Designing a nanobody against a WYL domain-containing protein

A tryptophan at the edge of a strand is the most distinctive residue of this site on a WYL domain-containing protein. The structures and effects below all come from prediction, and no binding was measured.

Target: MWDRELTSRLRAELPRWRWKSRLTHRGGTIDGETQKQNIHIEIEYARGHWFLNAYGLFGRRQPQWELTVEDARFTDFDEMVTTILAECK

Starting nanobody: QVQLVESGGGLVQAGGSLRLSCAASGYTFSIVIMGWFRQAPGKEREGVAAMAFRYGSPLYADSVKGRFTISRDKGKNTVYLQMDSLKPEDTATYYCAARVRIGGKLSDTHWGQGTQVTVSS

Computed backbone of the complex, before any changes:
């Protein structure tokens, strides 16, 4: 359920972003983009822990690979969501 | 110290194909992300394709989606860029690039020497 909740939160909080989610309850990937930026997010979930990597993607004017969040570990779902939202602003 | 060795550039007619490869070598590292940037004369360097190594996730610039395919051989610390349906606009120096983890620390970007790709009309 956390996987569907995360996707719903991103769409609600960042409505100008186009989101493509390939998450299950065990983790997976989320890609988001606007005309000016994009993000690739990788999440693994195991035993109450989320492990997060987020990369700034390249595209039209997107400058380069940025590993904006690396091997971040969360035990609080809302904290993880807040971190992702901050990287998108 | 990590070194990137790229190969596979050359001259090809429009509509043709090339395959680039890049191998990372060095002492005790793991790849985080690896792929290619390119730079045409008079233009800024731009990202082309990358492989995020944790899940084996390919990432592409919009201009190459559907034409280029990045893949990896994890055991050889190598990525490949299959470039199909090449256009004159793809003409550039292609640079292999990687960020790796050494002793738990993420490196700055490592760069290859570059390989020329020229697509004639």
């Amino acid at each position: 359920m956390w996987d569907r909740e995360l996707t719903s939160r991103l769409r609600a909080e960042l409505p100008r972003w186009r989101w493509k989610s390939r998450l299950t309850h065990r983790g997976g990937t989320i890609d988001g983009e606007t005309q000016k930026q994009n993000i690739h997010i990788e999440i693994e979930y195991a035993r109450g822990h989320w492990f997060l990597n987020a990369y700034g993607l390249f595209g039209r004017r997107q400058p380069q690979w940025e590993l904006t969040v690396e091997d971040a570990r969360f035990t609080d779902f809302d904290e993880m969501v807040t971190t992702i939202l901050a990287e998108c602003k | 110290q990590v070194q990137l060795v790229e190969s596979g550039g050359g001259l090809v007619q429009a509509g043709g194909s090339l395959r680039l490869s890049c191998a990372a070598s060095g002492y005790t590292f793991s790849i985080v992300i690896m792929g290619w940037f390119r730079q045409a004369p008079g233009k800024e360097r731009e990202g082309v394709a990358a492989m995020a190594f944790r899940y084996g996730s390919p990432l592409y610039a919009d201009s190459v989606k559907g034409r280029f395919t990045i893949s990896r051989d994890k055991g050889k610390n190598t990525v490949y860029l299959q470039m199909d349906s090449l256009k004159p606009e793809d003409t550039a120096t292609y640079y292999c690039a990687a960020r790796v983890r050494i002793g738990g620390k993420l490196s700055d970007t490592h760069w290859g020497q570059g390989t020329q790709v020229t697509v004639s009309s």

Numbering is sequential along each chain. Initially, binder I33, F37, A50 and A97 pack on that tryptophan, target W65, while binder R54 and R101 pair with acidic target residues. Every substitution is in the binder, and each mutant is compared with the working design, the best so far.

1. Problem: How does I33L/R99K/K105Q, in CDR1 and CDR3, fare? Solution: It underperforms in silico. Binder I33 originally packs on target Y55 and W65, R99 grazes target L67, and K105 has no steady partner. The mutant cannot be placed reliably, so contacts do not explain the loss.

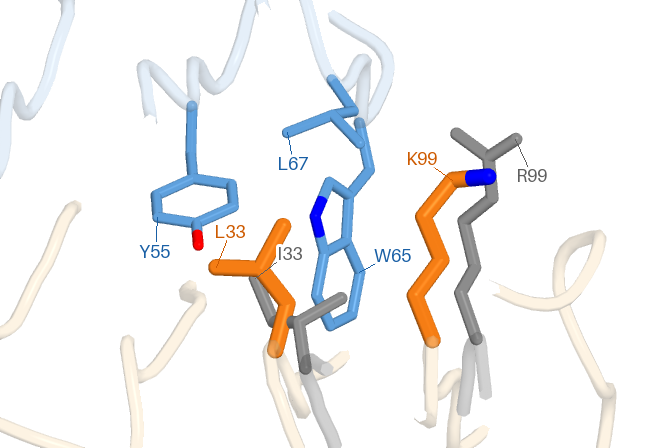
I33L and R99K near target Y55, W65 and L67, with old side chains gray, new ones orange and target residues blue. Here and below, any dashes link polar atoms that lie close in one sampled model; some don't hold up in repeat predictions, and the text doesn't count them.

2. Problem: What follows from S57V/L59H in CDR2? Solution: Predicted binding is much stronger, and this becomes the working design. Valine gives up serine's hydrogen bond to target E42 but packs on target R22 as well as H40. Histidine keeps leucine's packing on target H40 and L57, adds D31 and F58, and hydrogen-bonds to D31 and H40. A polar ring plausibly suits this partly polar, partly hydrophobic patch, though the substitutions share the credit.

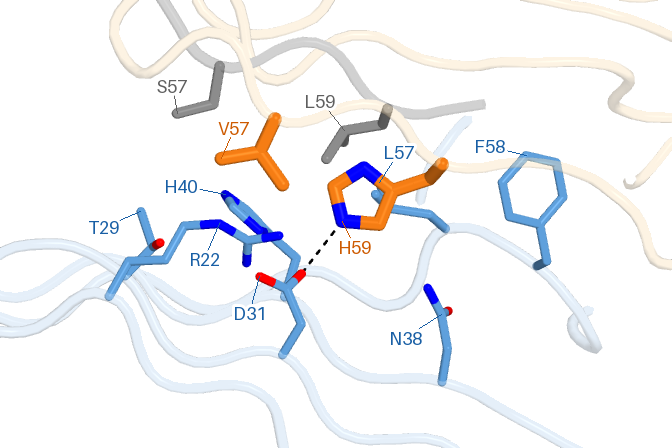
S57V and L59H with target R22, D31, H40, L57 and F58.

3. Problem: What does R54N/A97Y, in CDR2 and CDR3, do? Solution: It is predicted to weaken binding greatly. No reliable pose emerges. Asparagine lacks the charge for R54's salt bridge to target E44, and tyrosine may crowd target W65 where alanine fits.

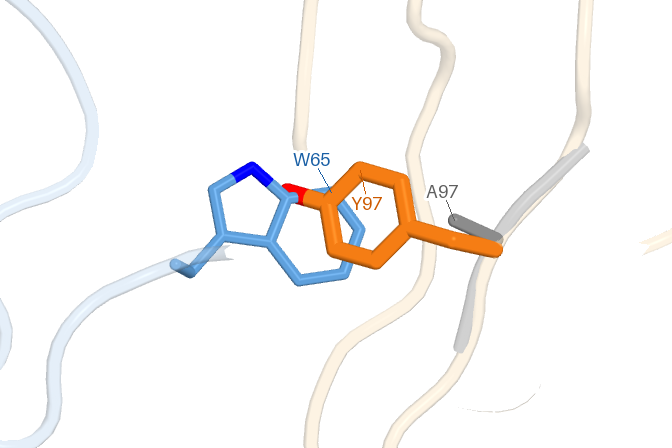
A97Y near target W65, with the mutant laid onto the earlier pose.

4. Problem: How does G35A/L106Y, in CDR1 and CDR3, compare? Solution: The mutant underperforms in silico. Alanine packs on target W65, which glycine only brushes, and tyrosine retains target L67 while adding E70 and a hydrogen bond to N53. However, binder F37 loses target P63 and Q64, and binder A50 loses W65. The added bulk may displace existing packing.

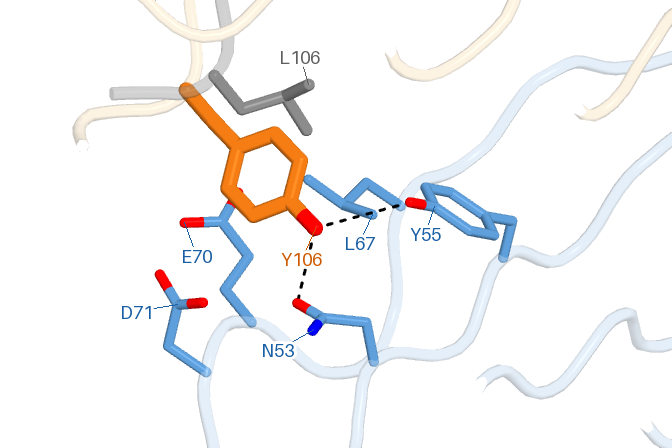
L106Y with target N53, L67 and E70.

5. Problem: What is the effect of Y55G/A98L/T109S, in CDR2 and CDR3? Solution: Predicted binding is far weaker, and the pose is uncertain. Glycine removes the ring that lies on target G28, T29 and E42, a plausible cost. Binder A98 and T109 only skim target W65 and Q64, respectively, beforehand.

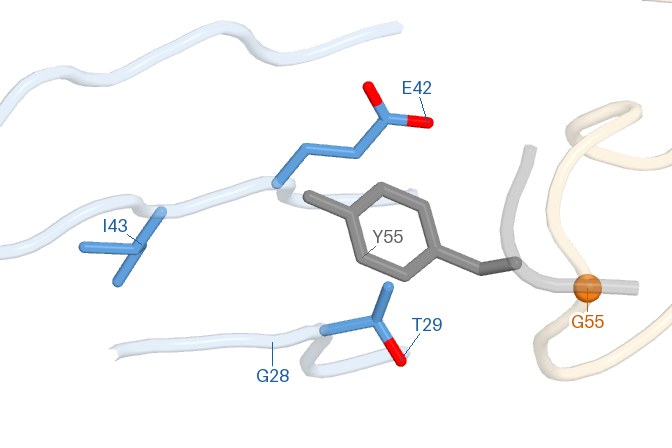
Y55G near target G28, T29 and E42, with the mutant laid onto the earlier pose.

6. Problem: Where does A52T/V57D in CDR2 lead? Solution: It is predicted to weaken binding. Threonine trades alanine's packing on target H40 for contacts with target Y55 and E42, hydrogen-bonding to the latter. Aspartate replaces valine's packing on target R22 with a salt bridge and hydrogen-bonds to T29, but sits near target D31. Repulsion between the acids may offset these gains.

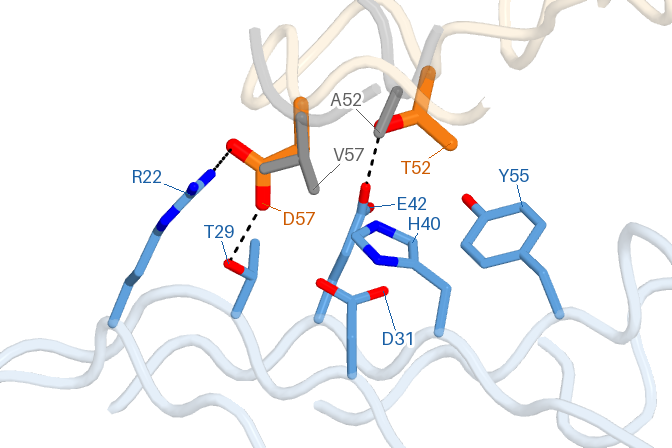
A52T and V57D with target R22, T29, D31, H40, E42 and Y55.

7. Problem: How does V32I/I33V/Y55W, in CDR1 and CDR2, perform? Solution: Predicted binding is weaker. Binder I32 adds a backbone hydrogen bond to target Y55, but the shorter V33 no longer reaches that ring. Tryptophan covers the same target residues as tyrosine, with no evident gain, and binder K65 loses its salt bridge to target E33.

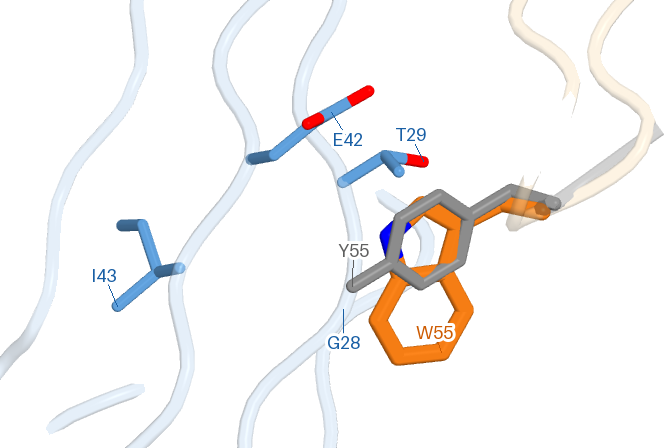
Y55W with target G28, T29 and E42.

8. Problem: What comes of A52V/V57T/L106I, in CDR2 and CDR3? Solution: It underperforms sharply in silico. Binder V52 keeps target H40 and I106 adds target E70 to L67, but T57 loses valine's packing on target R22. Binder Y55 and A61 also leave target G28 and F58, suggesting that CDR2 sits less snugly.

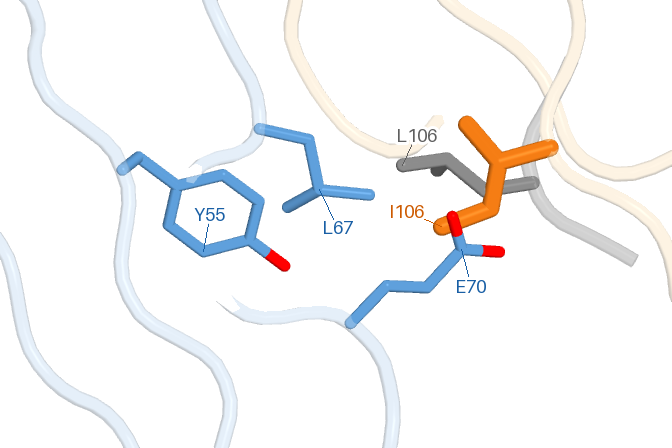
L106I with target Y55, L67 and E70.

9. Problem: How does G35D/R101N/L106A, in CDR1 and CDR3, turn out? Solution: Much weaker binding is predicted, with no dependable pose. The mutant puts an acid beside target W65, removes the arginine that bonds to target N53 and D71, and shortens the side chain resting on target L67. Any of these could contribute.

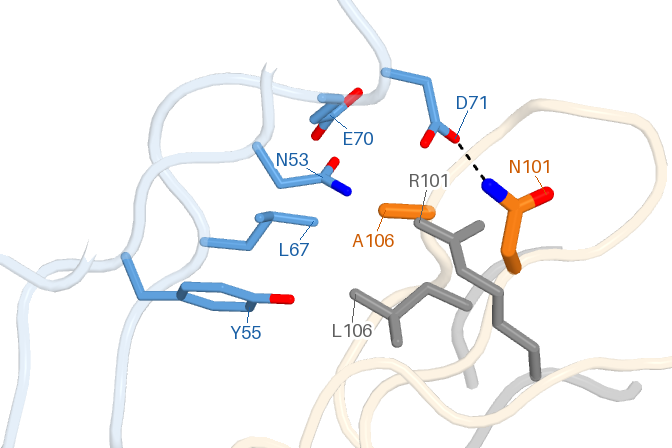
R101N and L106A near target N53, L67 and D71.

10. Problem: What does I33L/K105Q, in CDR1 and CDR3, do? Solution: It outperforms the working design in silico and replaces it. Leucine touches target Y55, L57 and W65 just as isoleucine does, and position 105 still has no steady partner. Binder V57 loses target H40 and R101 loses target N53, so contacts do not explain the gain. The contrast with mutant 1 casts suspicion on R99K, although the backgrounds differ.

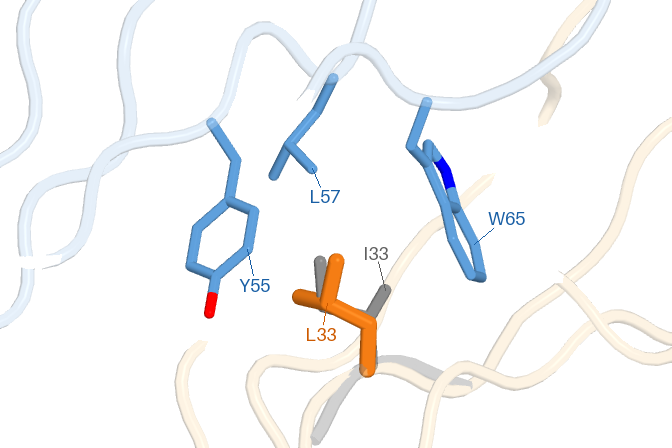
I33L with target Y55, L57 and W65.

11. Problem: How does A52L/G56D/H59L in CDR2 fare? Solution: It is predicted to weaken binding substantially and cannot be positioned with confidence. L59 cannot make histidine's hydrogen bonds to target D31 and H40. L52 may crowd target H40, while D56 adds charge at a position with no steady contact.

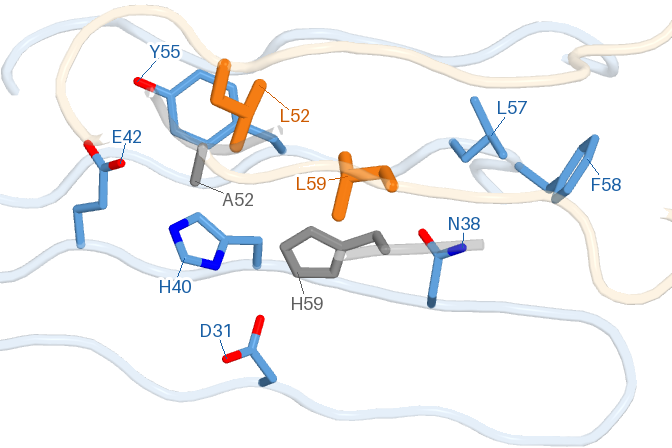
A52L and H59L near target D31, H40, L57 and F58.

12. Problem: What happens with R54E/V57T/H59L in CDR2? Solution: Predicted binding is much weaker, and the pose is unresolved. Glutamate would likely repel target E44, arginine's partner. The valine on target R22 and the histidine bonded to target D31 and H40 also go, so no single cause stands out.

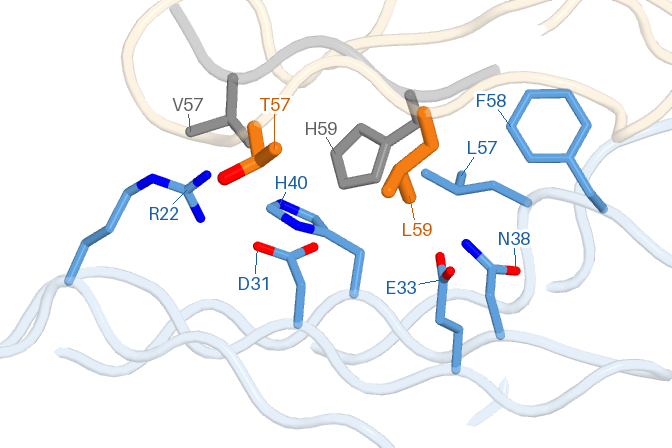
V57T and H59L near target R22, D31 and H40, with the mutant laid onto the earlier pose.

13. Problem: How does M34L/A97I, in CDR1 and CDR3, compare? Solution: It underperforms heavily in silico, without a trustworthy pose. Binder M34 only grazes target W65, whereas A97 packs against it. Together with mutant 3, this suggests little room at position 97, though neither isolates it.

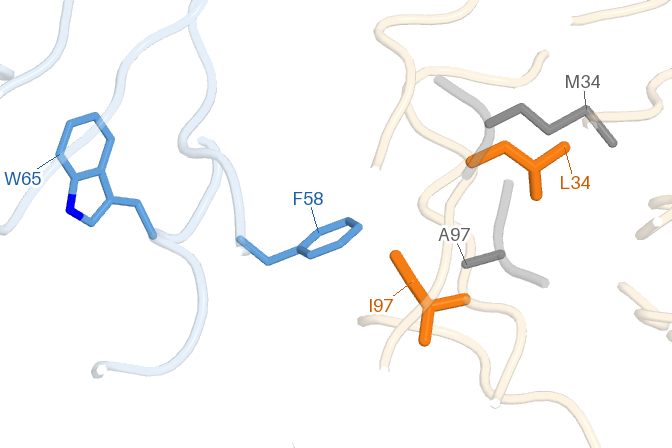
M34L and A97I near target F58 and W65.

14. Problem: What follows from L33I/H59L, in CDR1 and CDR2? Solution: Far weaker binding is predicted. The pose shifts, and L59 retains only target L57, losing histidine's hydrogen bonds and its packing on D31, H40 and F58. Binder I33 loses target L57, and binder V57 slides from target R22 to H40. Histidine may help hold this loop in place.

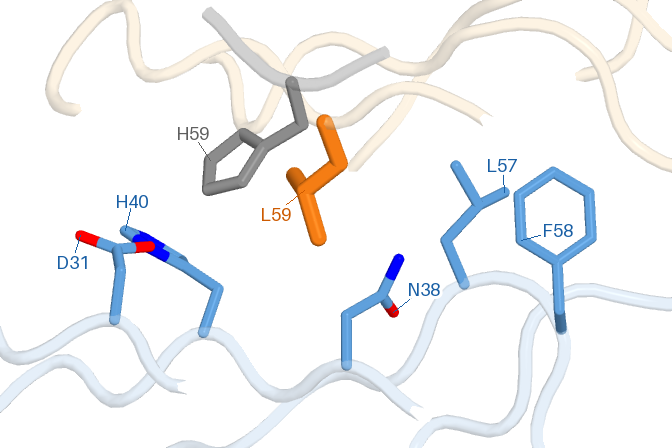
H59L with target D31, H40, L57 and F58.

15. Problem: What is the effect of R54L/R101P, in CDR2 and CDR3? Solution: It is predicted to weaken binding greatly. The arginines' salt bridges to target E44 and D71 disappear. Leucine packs on target E42 and E44, and proline has no steady partner. Binder Y55 gains hydrogen bonds to the target backbone at G28 and I43, but these apparently cannot make up for the lost charge pairing.

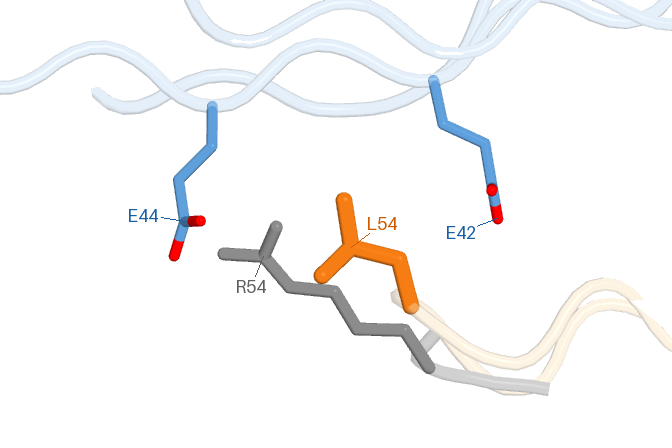
R54L with target E42 and E44, with the old binder laid onto the new pose.

16. Problem: How does G35D/R54K, in CDR1 and CDR2, perform? Solution: It underperforms by a wide margin in silico, leaving the pose in doubt. Lysine keeps the charge that pairs with target E44, but may lack arginine's reach. Alternatively, as in mutant 9, aspartate may fit poorly beside target W65.

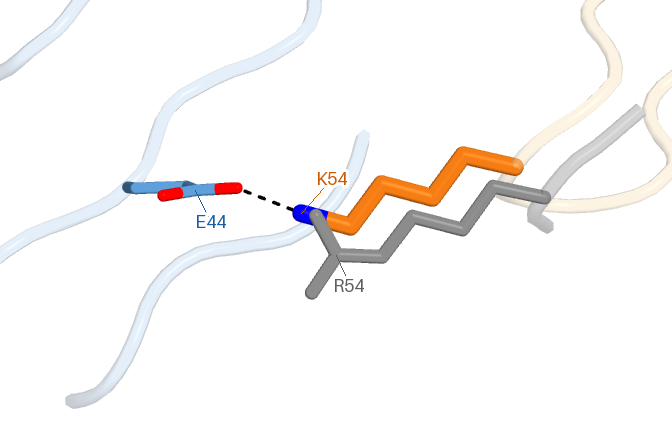
R54K near target E44.

17. Problem: Where does L33I/V57T, in CDR1 and CDR2, lead? Solution: Predicted binding is much weaker. Isoleucine keeps target L57 and W65 but loses target Y55. Threonine touches target H40 instead of R22, as in mutant 8. Although shaped like valine, it is more polar and may pack less well along the arginine.

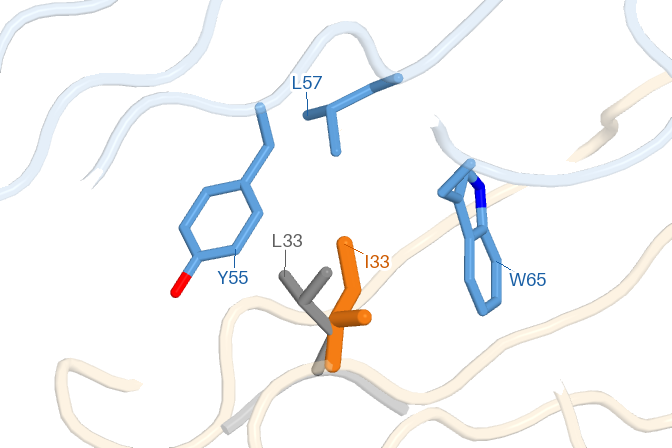
L33I with target Y55, L57 and W65.

18. Problem: What does P58A/L106I/T109N, in CDR2 and CDR3, do? Solution: It is predicted to strengthen binding and becomes the working design. Position 58 still has no steady contact. Isoleucine keeps target L67 and adds a backbone hydrogen bond to E70. Where threonine only skims target Q64, asparagine packs on Q64 and W65 and forms a backbone hydrogen bond with Q64. Binder R99 also bonds to the W65 backbone. CDR3 appears better seated, though no substitution is isolated, and L106I also occurs in the losing mutant 8.

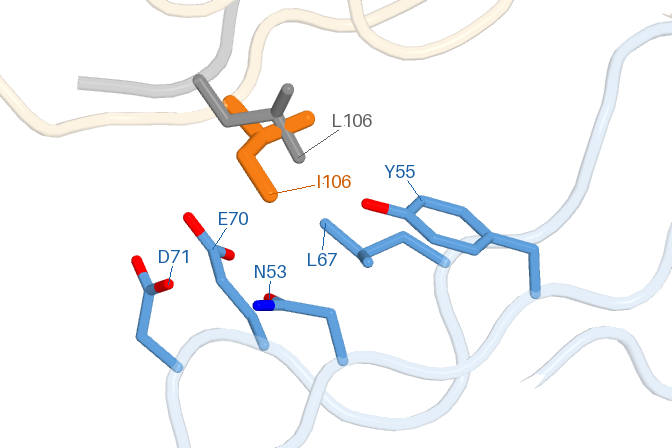
L106I with target L67, E70 and D71.

Mutant 18 is the best overall. It carries I33L/S57V/P58A/L59H/K105Q/L106I/T109N, has a confidently modelled interface and far outperforms the start in silico.

Final nanobody: QVQLVESGGGLVQAGGSLRLSCAASGYTFSIVLMGWFRQAPGKEREGVAAMAFRYGVAHYADSVKGRFTISRDKGKNTVYLQMDSLKPEDTATYYCAARVRIGGQISDNHWGQGTQVTVSS

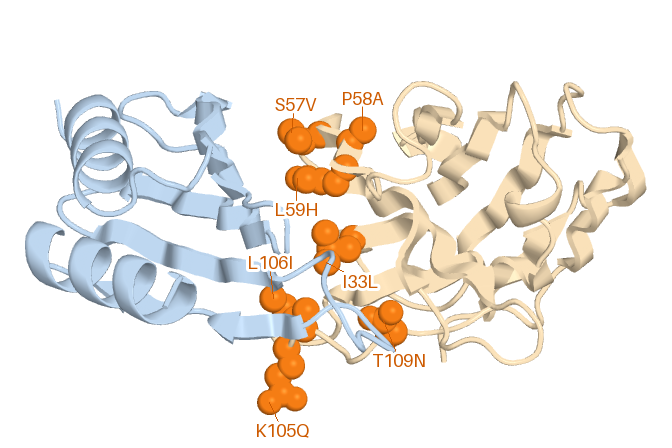
The final complex, with the target pale blue, the binder pale orange and side chains that differ from the start as orange spheres.

For this target, the predictions favor close packing around its W65, with leucine at binder position 33, phenylalanine at 37 and small residues at 35, 50 and 97. In CDR2 they favor histidine at 59 for target D31 and H40, valine at 57 against target R22, tyrosine at 55 over target G28, T29 and E42, and alanine at 52. Arginines at binder 54 and 101 complement target E44 and D71. In CDR3, binder R99, I106 and N109 supply packing and backbone hydrogen bonds along the target's Q64 to E70 stretch.

The predictions disfavor bulk at binder 52 or 97, acids at 35, 54 or 57, threonine at 57, and loss of H59 or the salt-bridging arginines. Each of these preferences is inferred from substitutions made in combination.